# A helical minibinder against a DUF86 protein

The starting design is an 85-residue minibinder that lays its second, third and fourth helices against a largely helical face of its target, a DUF86 domain-containing protein from a Chitinophagaceae bacterium. All structures and binding effects here are predictions and may be mistaken.

Target, possibly one domain of the full protein: MQEGNKDFLYLLRMLEAIGKILFYTKDYVTADAFLFSNHQKDYNASLLLLLHIGEQATKVSSNTKQKFPEIDWKIIKDFRNRVAHDYINVDKLIVFSVIKQQLPVLQNQLILCIKKQIDDNVFLKEELEISKGSIFYEHIDFSKL

Starting binder: MSLFDEAEEFLDSDDYRNAKKRARIIIKKYDDYFSDDDSSELYMLFLAFSAAANLDDSSEEVREFKRNYKKRGKKVLKEMKKKVQ

Predicted structure:
Amino acid sequence: MQEGNKDFLYLLRMLEAIGKILFYTKDYVTADAFLFSNHQKDYNASLLLLLHIGEQATKVSSNTKQKFPEIDWKIIKDFRNRVAHDYINVDKLIVFSVIKQQLPVLQNQLILCIKKQIDDNVFLKEELEISKGSIFYEHIDFSKL
Amino acid sequence: MSLFDEAEEFLDSDDYRNAKKRARIIIKKYDDYFSDDDSSELYMLFLAFSAAANLDDSSEEVREFKRNYKKRGKKVLKEMKKKVQ
């Protein structure tokens, strides 16, 4: 019998990483507060999670990327590469803006992508139900899926 | 008037929201004309203009950021316009 599509795993990992970043950063109003608070803990964690988002995005199949072109797969890859190559010099104003302006949009796009793929029987509904109980997906709002 | 000229005019008037929109359209319309390095530069401008559109000029750091990306943006837009002509 056909096993579940691996794209589902990569998309869930992206959603979890976004959820964590948005949770860590919800109360920061300025890039300085984000950068300097808590010994840069939230800044460093968010950069690593942004790298993780980009890495998972590169693993998503070409078929899925072509079906959901409203998701800007290339900008996600490019931003990850810039963070990976120059972690120390990444502009905090751009990072903070990505988190506040771009990530909420991407989160919604990924939710709609997963819903469509479940409705089309590309992703297995039973795998979604199993994922709801996982401690590794605590920052995904499954009520929207 | 070209999309590049429109973007430059928006930068001249500090309209980073519309400069951002033009940058995104340019990236999508001319994707086949641009190398990976050229596309990467345009994506950075898109992200920088997005940031600039949501920052007021309350600090010198923000004003310097905006001056820097206005200058870089105009230079890059002129260079990319030549590549699609």

Binder helix 3 runs through the middle, with F46 against target I75 and L47 against target I75, F79 and V98. On one side, helix 2 forms salt bridges from R24 and D31 to target D72 and K74. On the other, helix 4 sets F65 against target D91, L93 and I94, and pairs E61 with target K92. Each mutant is built on the running best, initially this design, and compared with it.

## Helices 3 and 4

What happens when the binder takes M44I, F46Q, A51Q and F65I together? The result is a large predicted loss, and the mutant cannot be placed reliably on the target. M44 had rested on target R82, F46 on target I75 and F65 on the target's L93 and I94. Removing both aromatic rings plausibly costs nonpolar contact, though no single substitution can be blamed.

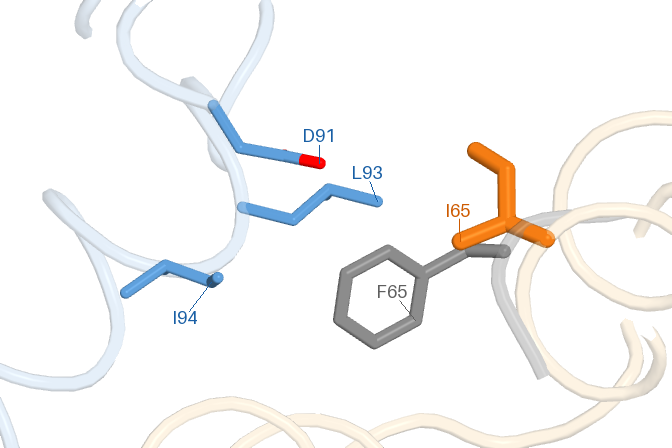
F65I laid onto the earlier design's pose near D91, L93 and I94, with the old side chain gray, the new one orange and target residues blue. In every panel, a dashed line is a polar contact in that particular model; the text counts only contacts that most of the models share.

How does F46Q fare alongside N54D, E61D and F65Y? Predicted affinity falls sharply, again without a dependable pose. N54 had touched target Q101. The shorter aspartate at 61 may struggle to reach target K92, and tyrosine at 65 brings a hydroxyl to a partly greasy patch.

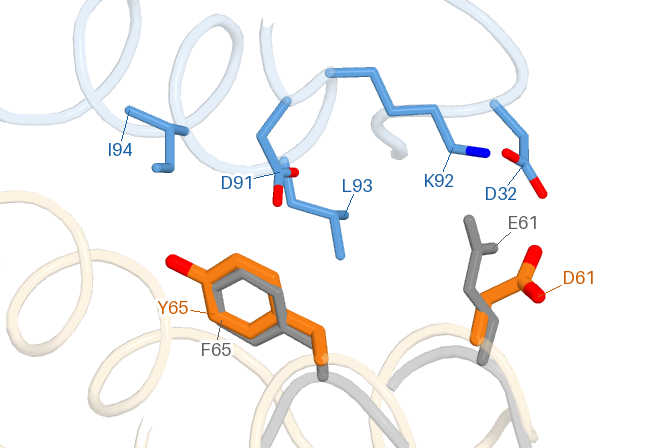
F65Y and E61D with target D32 and D91 through I94.

And S39Y, E41D, A51K and L55K? They are predicted to diminish binding greatly, leaving the pose uncertain. S39 had hydrogen-bonded to target K74, E41 only grazed target R82, and A51 and L55 lay by target L93. Lysines may be poor company for that hydrocarbon surface.

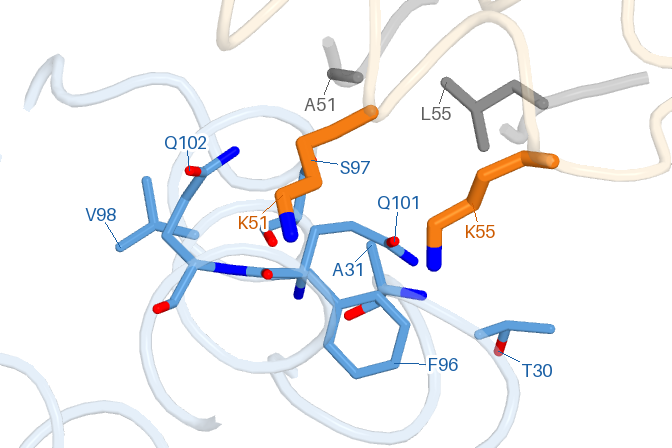
A51K and L55K laid onto the earlier design's pose, near target F96, S97, V98 and Q101.

## Helix 2 and the central helix

What does K28Y do on its own? It is predicted to boost binding. The lysine had no lasting contact, whereas the tyrosine hydrogen-bonds to target D72, as binder Y43 gives up its own bond to that residue. A rigid ring may present its donor more steadily than a flexible lysine. This mutant becomes the running best.

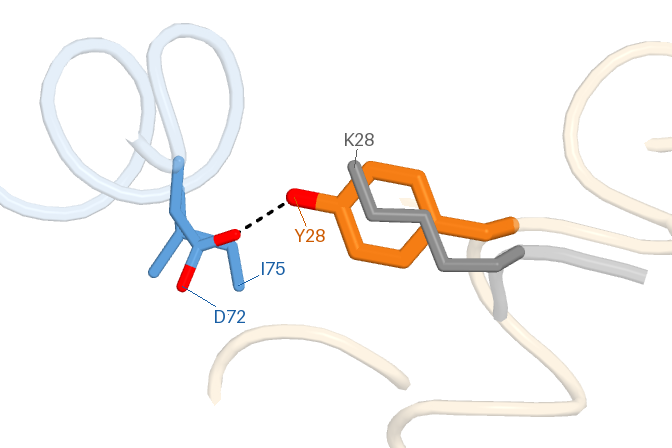
K28Y beside target D72 and I75.

What about S50L, in the central helix? Predicted affinity drops steeply. Serine had hydrogen-bonded to target Q102, while leucine merely leans on target Q101 and Q102. Leaving a glutamine without its polar partner may be costly in this setting.

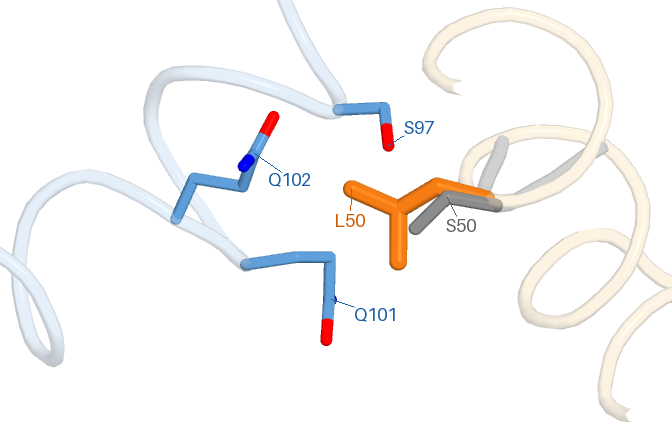
S50L with target S97, Q101 and Q102.

Where do M44L, L47F and N54A lead? They bring a predicted loss. Positions 44 and 54 keep their neighbors, target R82 and Q101, and F47 extends the leucine's contacts to target I94 and Q102. However, hydrogen bonds from binder S40 to target D78 and from binder S50 to target Q102 disappear, which may outweigh the extra packing.

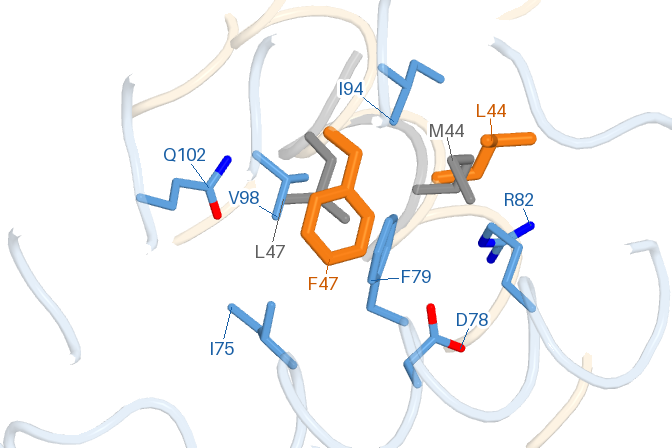
L47F and M44L among target I75, F79, R82, I94, V98 and Q102.

Suppose the substitutions are Y28L, F46M, L55M and E61S: what then? Predicted affinity falls. The methionines preserve contact with target I75 and L93, but L28 cannot bond to target D72. S61 gives up the salt bridge to target K92, and binder D31 loses its bridge to target K74. Escaping the like charge of target D32, which lay near E61, apparently does not compensate.

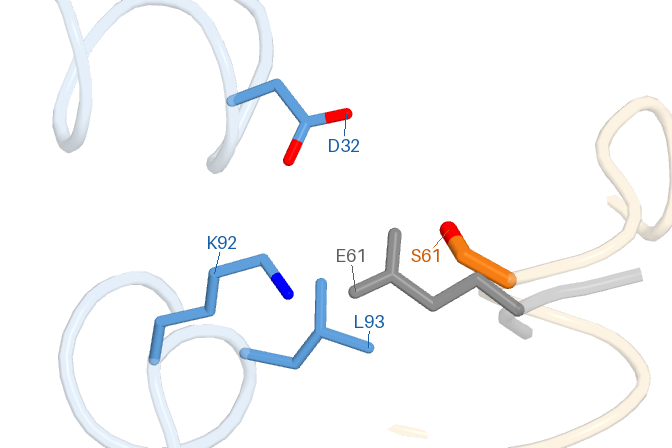
E61S near target D32, K92 and L93.

What comes of combining Y43A, L47Y and N54A? This is a predicted gain. Y43 had lain across target K74, I75 and D78, while the small alanine sits against target D78 and F79. Y47 keeps the leucine's hydrophobic partners and adds target Q102, and A54 stays by target Q101.

Binder I27 now meets target K74 and I75, and Y28 also rests on K74, although binder S40 loses hydrogen bonds to target D78 and R82. Shrinking residue 43 may let helix 2 settle closer, but its share of the gain is not isolated. All three substitutions pass into the running best.

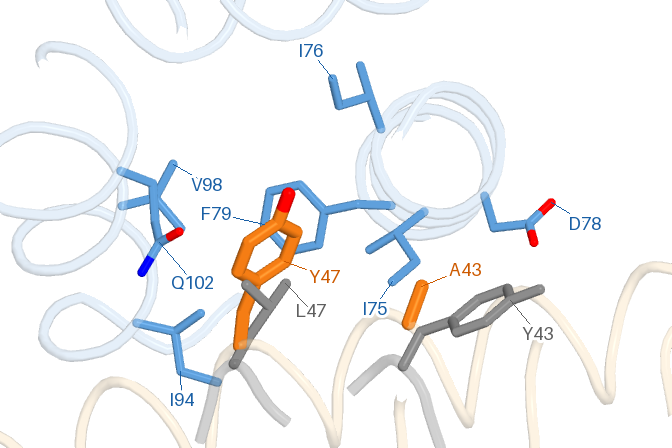
L47Y and Y43A with target I75, D78, F79, V98 and Q102.

## Around target I75, F79 and I94

How does the binder respond to I27E, Y28D, M44W and F65V? With a large predicted loss, and no trustworthy pose. Acids replace the side chains covering target K74 and I75, and would suit the lysine's charge far better than the isoleucine. Tryptophan may also crowd the space M44 filled by target R82 and I94, while valine offers less surface than F65.

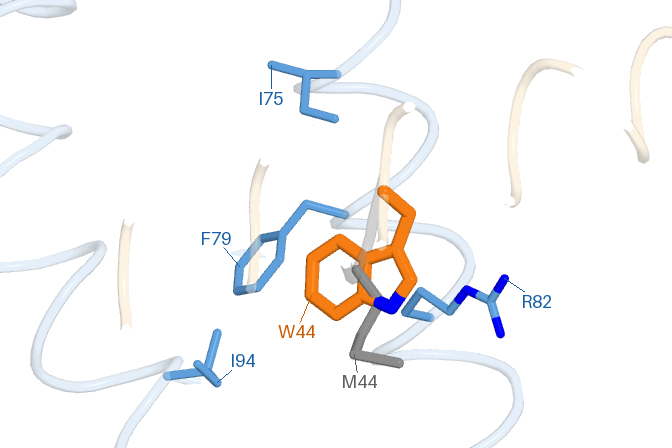
M44W among target I75, F79, R82 and I94.

What if the set is Y28K, M44L, Y47I and Y69S? It is predicted to diminish binding severely, and the pose is unresolved. Tyrosines vanish from across the interface: Y28 from target K74 and I75, Y47 from the central hydrophobic patch, and Y69 from target D91 and I94. Losing so much ring surface is a likely cause.

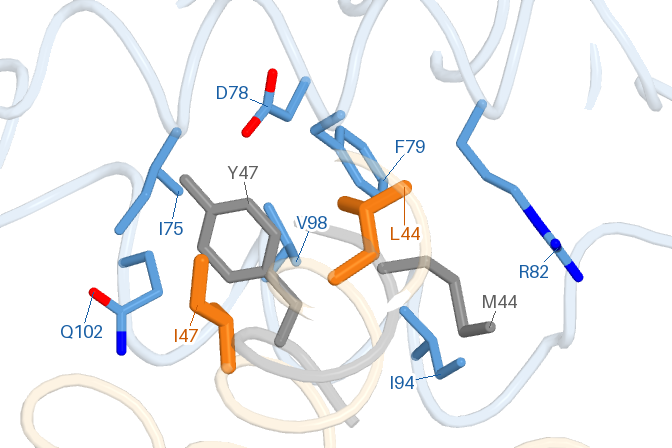
Y47I and M44L with target I75, F79, R82, I94 and V98.

What follows from I27L, F46M, L55Q and R72E? Predicted affinity declines. L27 and M46 keep their predecessors' partners, position 55 stays out of contact, and the binder's R72 no longer confronts target R82 with a like charge. Elsewhere, binder E41 loses a salt bridge to target R82 and binder A43 leaves target F79. Yet binder S50 and Y69 gain hydrogen bonds, so the contacts explain the loss only partly.

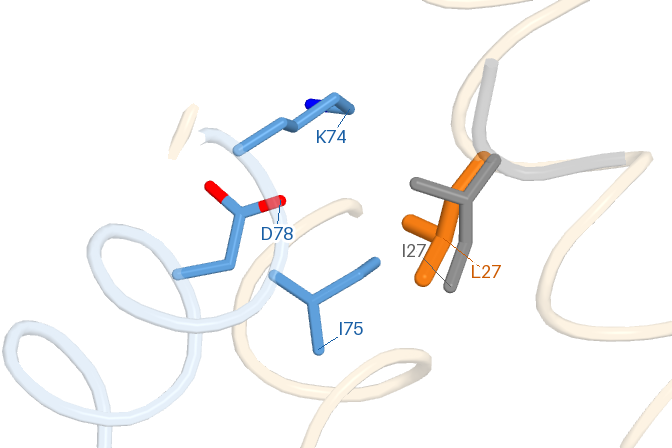
I27L beside target K74, I75 and D78.

How do S39L, A43E, A54R and Y69E play out? Predicted affinity falls a long way, and no convincing pose emerges. S39 had only brushed the target, and A54 lay against target Q101. The new glutamates fall where the binder faced target D78 and D91, so charge repulsion is a reasonable suspicion.

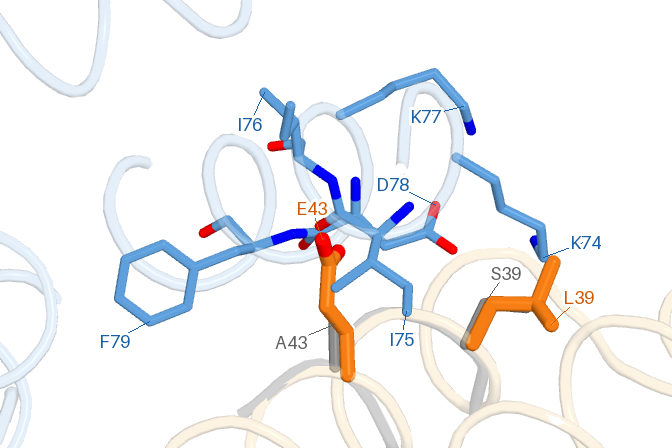
A43E and S39L laid onto the earlier design's pose, near target K74, I75, D78 and F79.

What about Y28W, S39G, F65Y and R72E? They give a large predicted loss. W28 fails to hold target K74 and I75 as the tyrosine did, and Y65 keeps target D91 and L93 but lets go of I94. Positions 39 and 72 make little contact, though glycine can destabilize a helix. An aromatic ring alone does not appear to guarantee a fit.

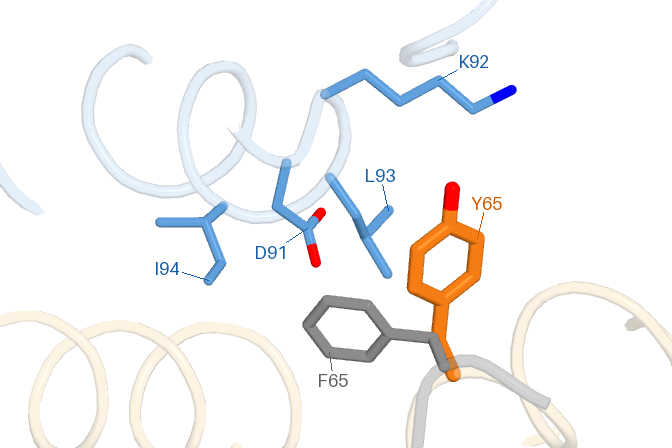
F65Y against target D91, K92, L93 and I94.

## The flanks of the site

What is the effect of D31H, S40E, A43G and R72S? They are predicted to diminish binding greatly. H31 still touches target K74 but forms no salt bridge. E40 bonds to target N81, where serine had engaged the target's D78 backbone and R82, and S72 makes no contact. G43 loses target F79 and scarcely reaches D78, suggesting that alanine's methyl group is useful. New hydrogen bonds from binder Y47 and S50 do not rescue the mutant.

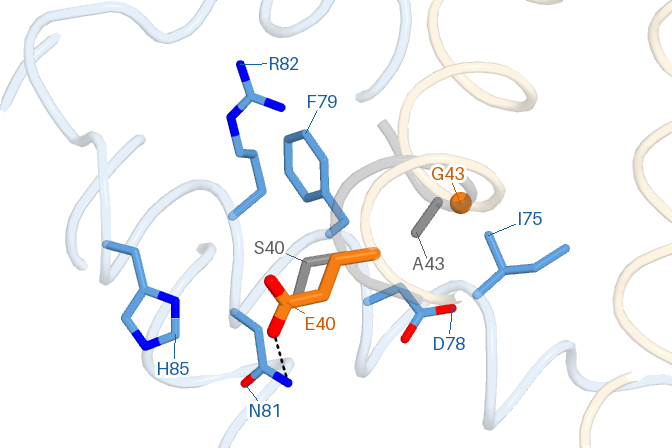
S40E and A43G with target D78, F79, N81 and R82.

Where do R24K, D38E, M44L and F46Y leave the design? Predicted affinity rises. K24 keeps the salt bridge to target D72 and adds contact with target I75. L44 remains against target R82 and I94, Y46 remains on target I75, and E38 stays clear of the interface. Binder Y28 gains a hydrogen bond to the backbone of target K74, and binder S50 regains its bond to target Q102.

These conservative substitutions seem to refine the fit collectively. M44L also appeared in losing mutants, so it earns no separate credit. All four are carried into the running best.

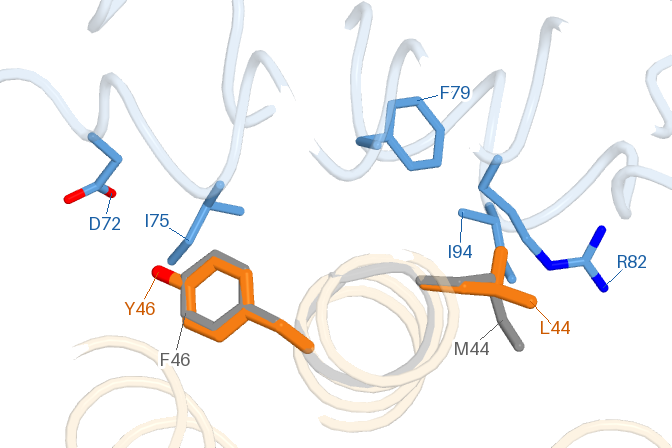
M44L and F46Y with target D72, I75, F79, R82 and I94.

What does S50L do here, accompanied by E60D and N68K? Predicted affinity is essentially unchanged, and the running best stands. L50 again sacrifices the bond to target Q102, but now touches target S97 as well as Q101 and Q102, and binder L55 meets target L93. D60 makes no contact, and K68 only skims target D91. Extra packing may offset the missing bond, so leucine's cost seems to depend on its surroundings.

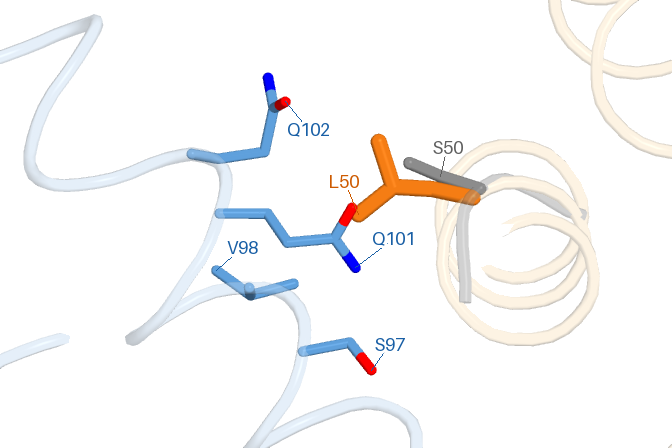
S50L with target S97, V98, Q101 and Q102.

And Y46R, A48L and E61M? The predicted loss is large, with no reliable pose. Arginine puts a charge where a ring covered target I75, leucine adds bulk where alanine already touched target I94, and methionine cannot form the salt bridge to target K92. Any of these could contribute.

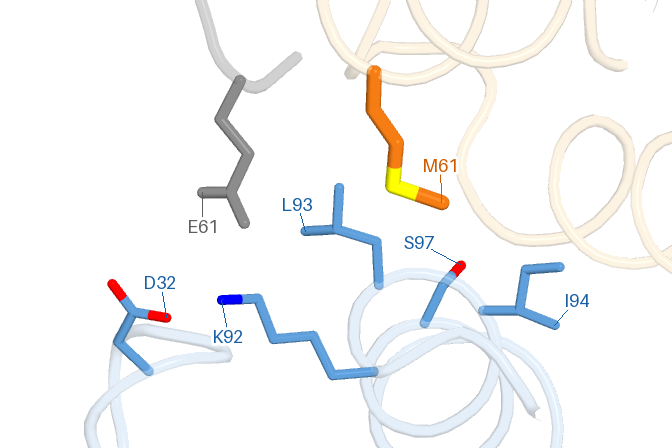
E61M laid onto the earlier design's pose, near target D32, K92 and L93.

## Along helix 2 and across the center

What do Y16F, A23L and I25K bring? Predicted binding stays about level, and they are not kept. None of these helix 2 positions holds the target before or after, which probably explains the indifference.

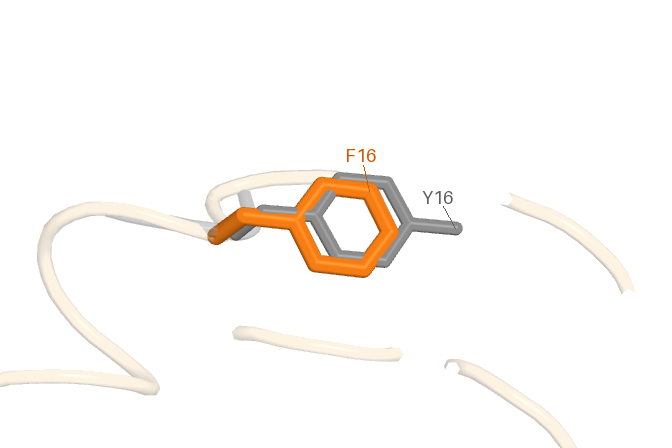
Y16F, with no target residue close enough to be drawn.

How do I27F, Y47D and F65Y fare? Predicted affinity falls heavily. F27 and Y65 retain their predecessors' partners. D47 forms a salt bridge with target R82 and a hydrogen bond with target Q102, but abandons target I75, F79 and V98. Binder Y28 also trades its bond to the target's K74 backbone for one to target D72. New polar links seem a poor exchange for covering the hydrophobic center.

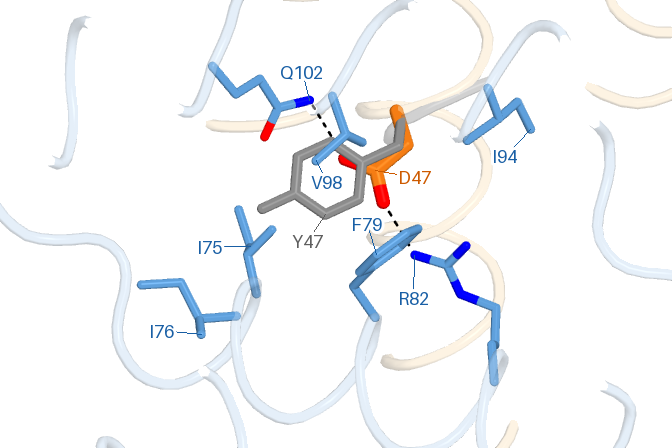
Y47D among target I75, F79, R82, V98 and Q102.

## What this target wants

The best design overall carries R24K, K28Y, D38E, Y43A, M44L, F46Y, L47Y and N54A. It shows a large predicted gain over the start, and its interface is modelled with confidence.

Final binder: MSLFDEAEEFLDSDDYRNAKKRAKIIIYKYDDYFSDDESSELALLYYAFSAAAALDDSSEEVREFKRNYKKRGKKVLKEMKKKVQ

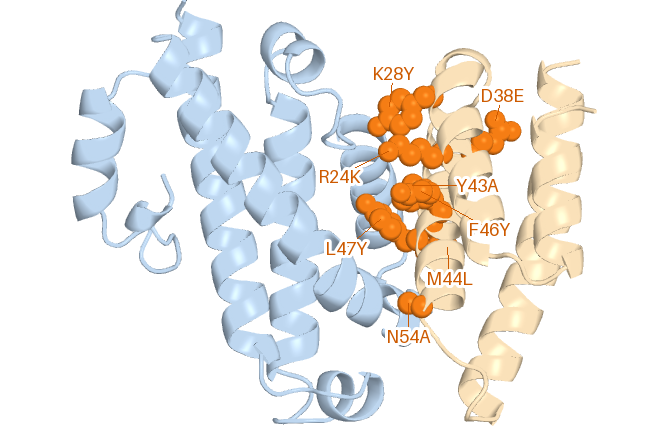
The whole final complex, with the target pale blue, the binder pale orange and side chains that differ from the start as orange spheres.

The predictions favor a binder that covers the target's hydrophobic patches with well-fitted side chains. Tyrosine at binder position 47 spans target I75, F79, V98 and Q102, with alanine at 43 beside it. Binder I27, Y28 and an aromatic residue at 46 surround target I75, and Y28 has the clearest individual support. Target I94 is covered by binder L44, A48, F65 and Y69. Every mutant that replaced F65 lost predicted affinity, though always with other substitutions present.

Around that core, the predictions favor complementary charges: a positive residue at binder position 24 for target D72, and acids at 31, 41 and 61 for target K74, R82 and K92. Serine at 50 supplies a hydrogen bond to target Q102, although leucine is tolerated in one setting.

The patterns to avoid, judging mostly from combined substitutions, are charges against the hydrophobic patches, glycine or glutamate at 43, extra bulk at 48 or 51, and loss of the rings at 28, 46, 47 and 65.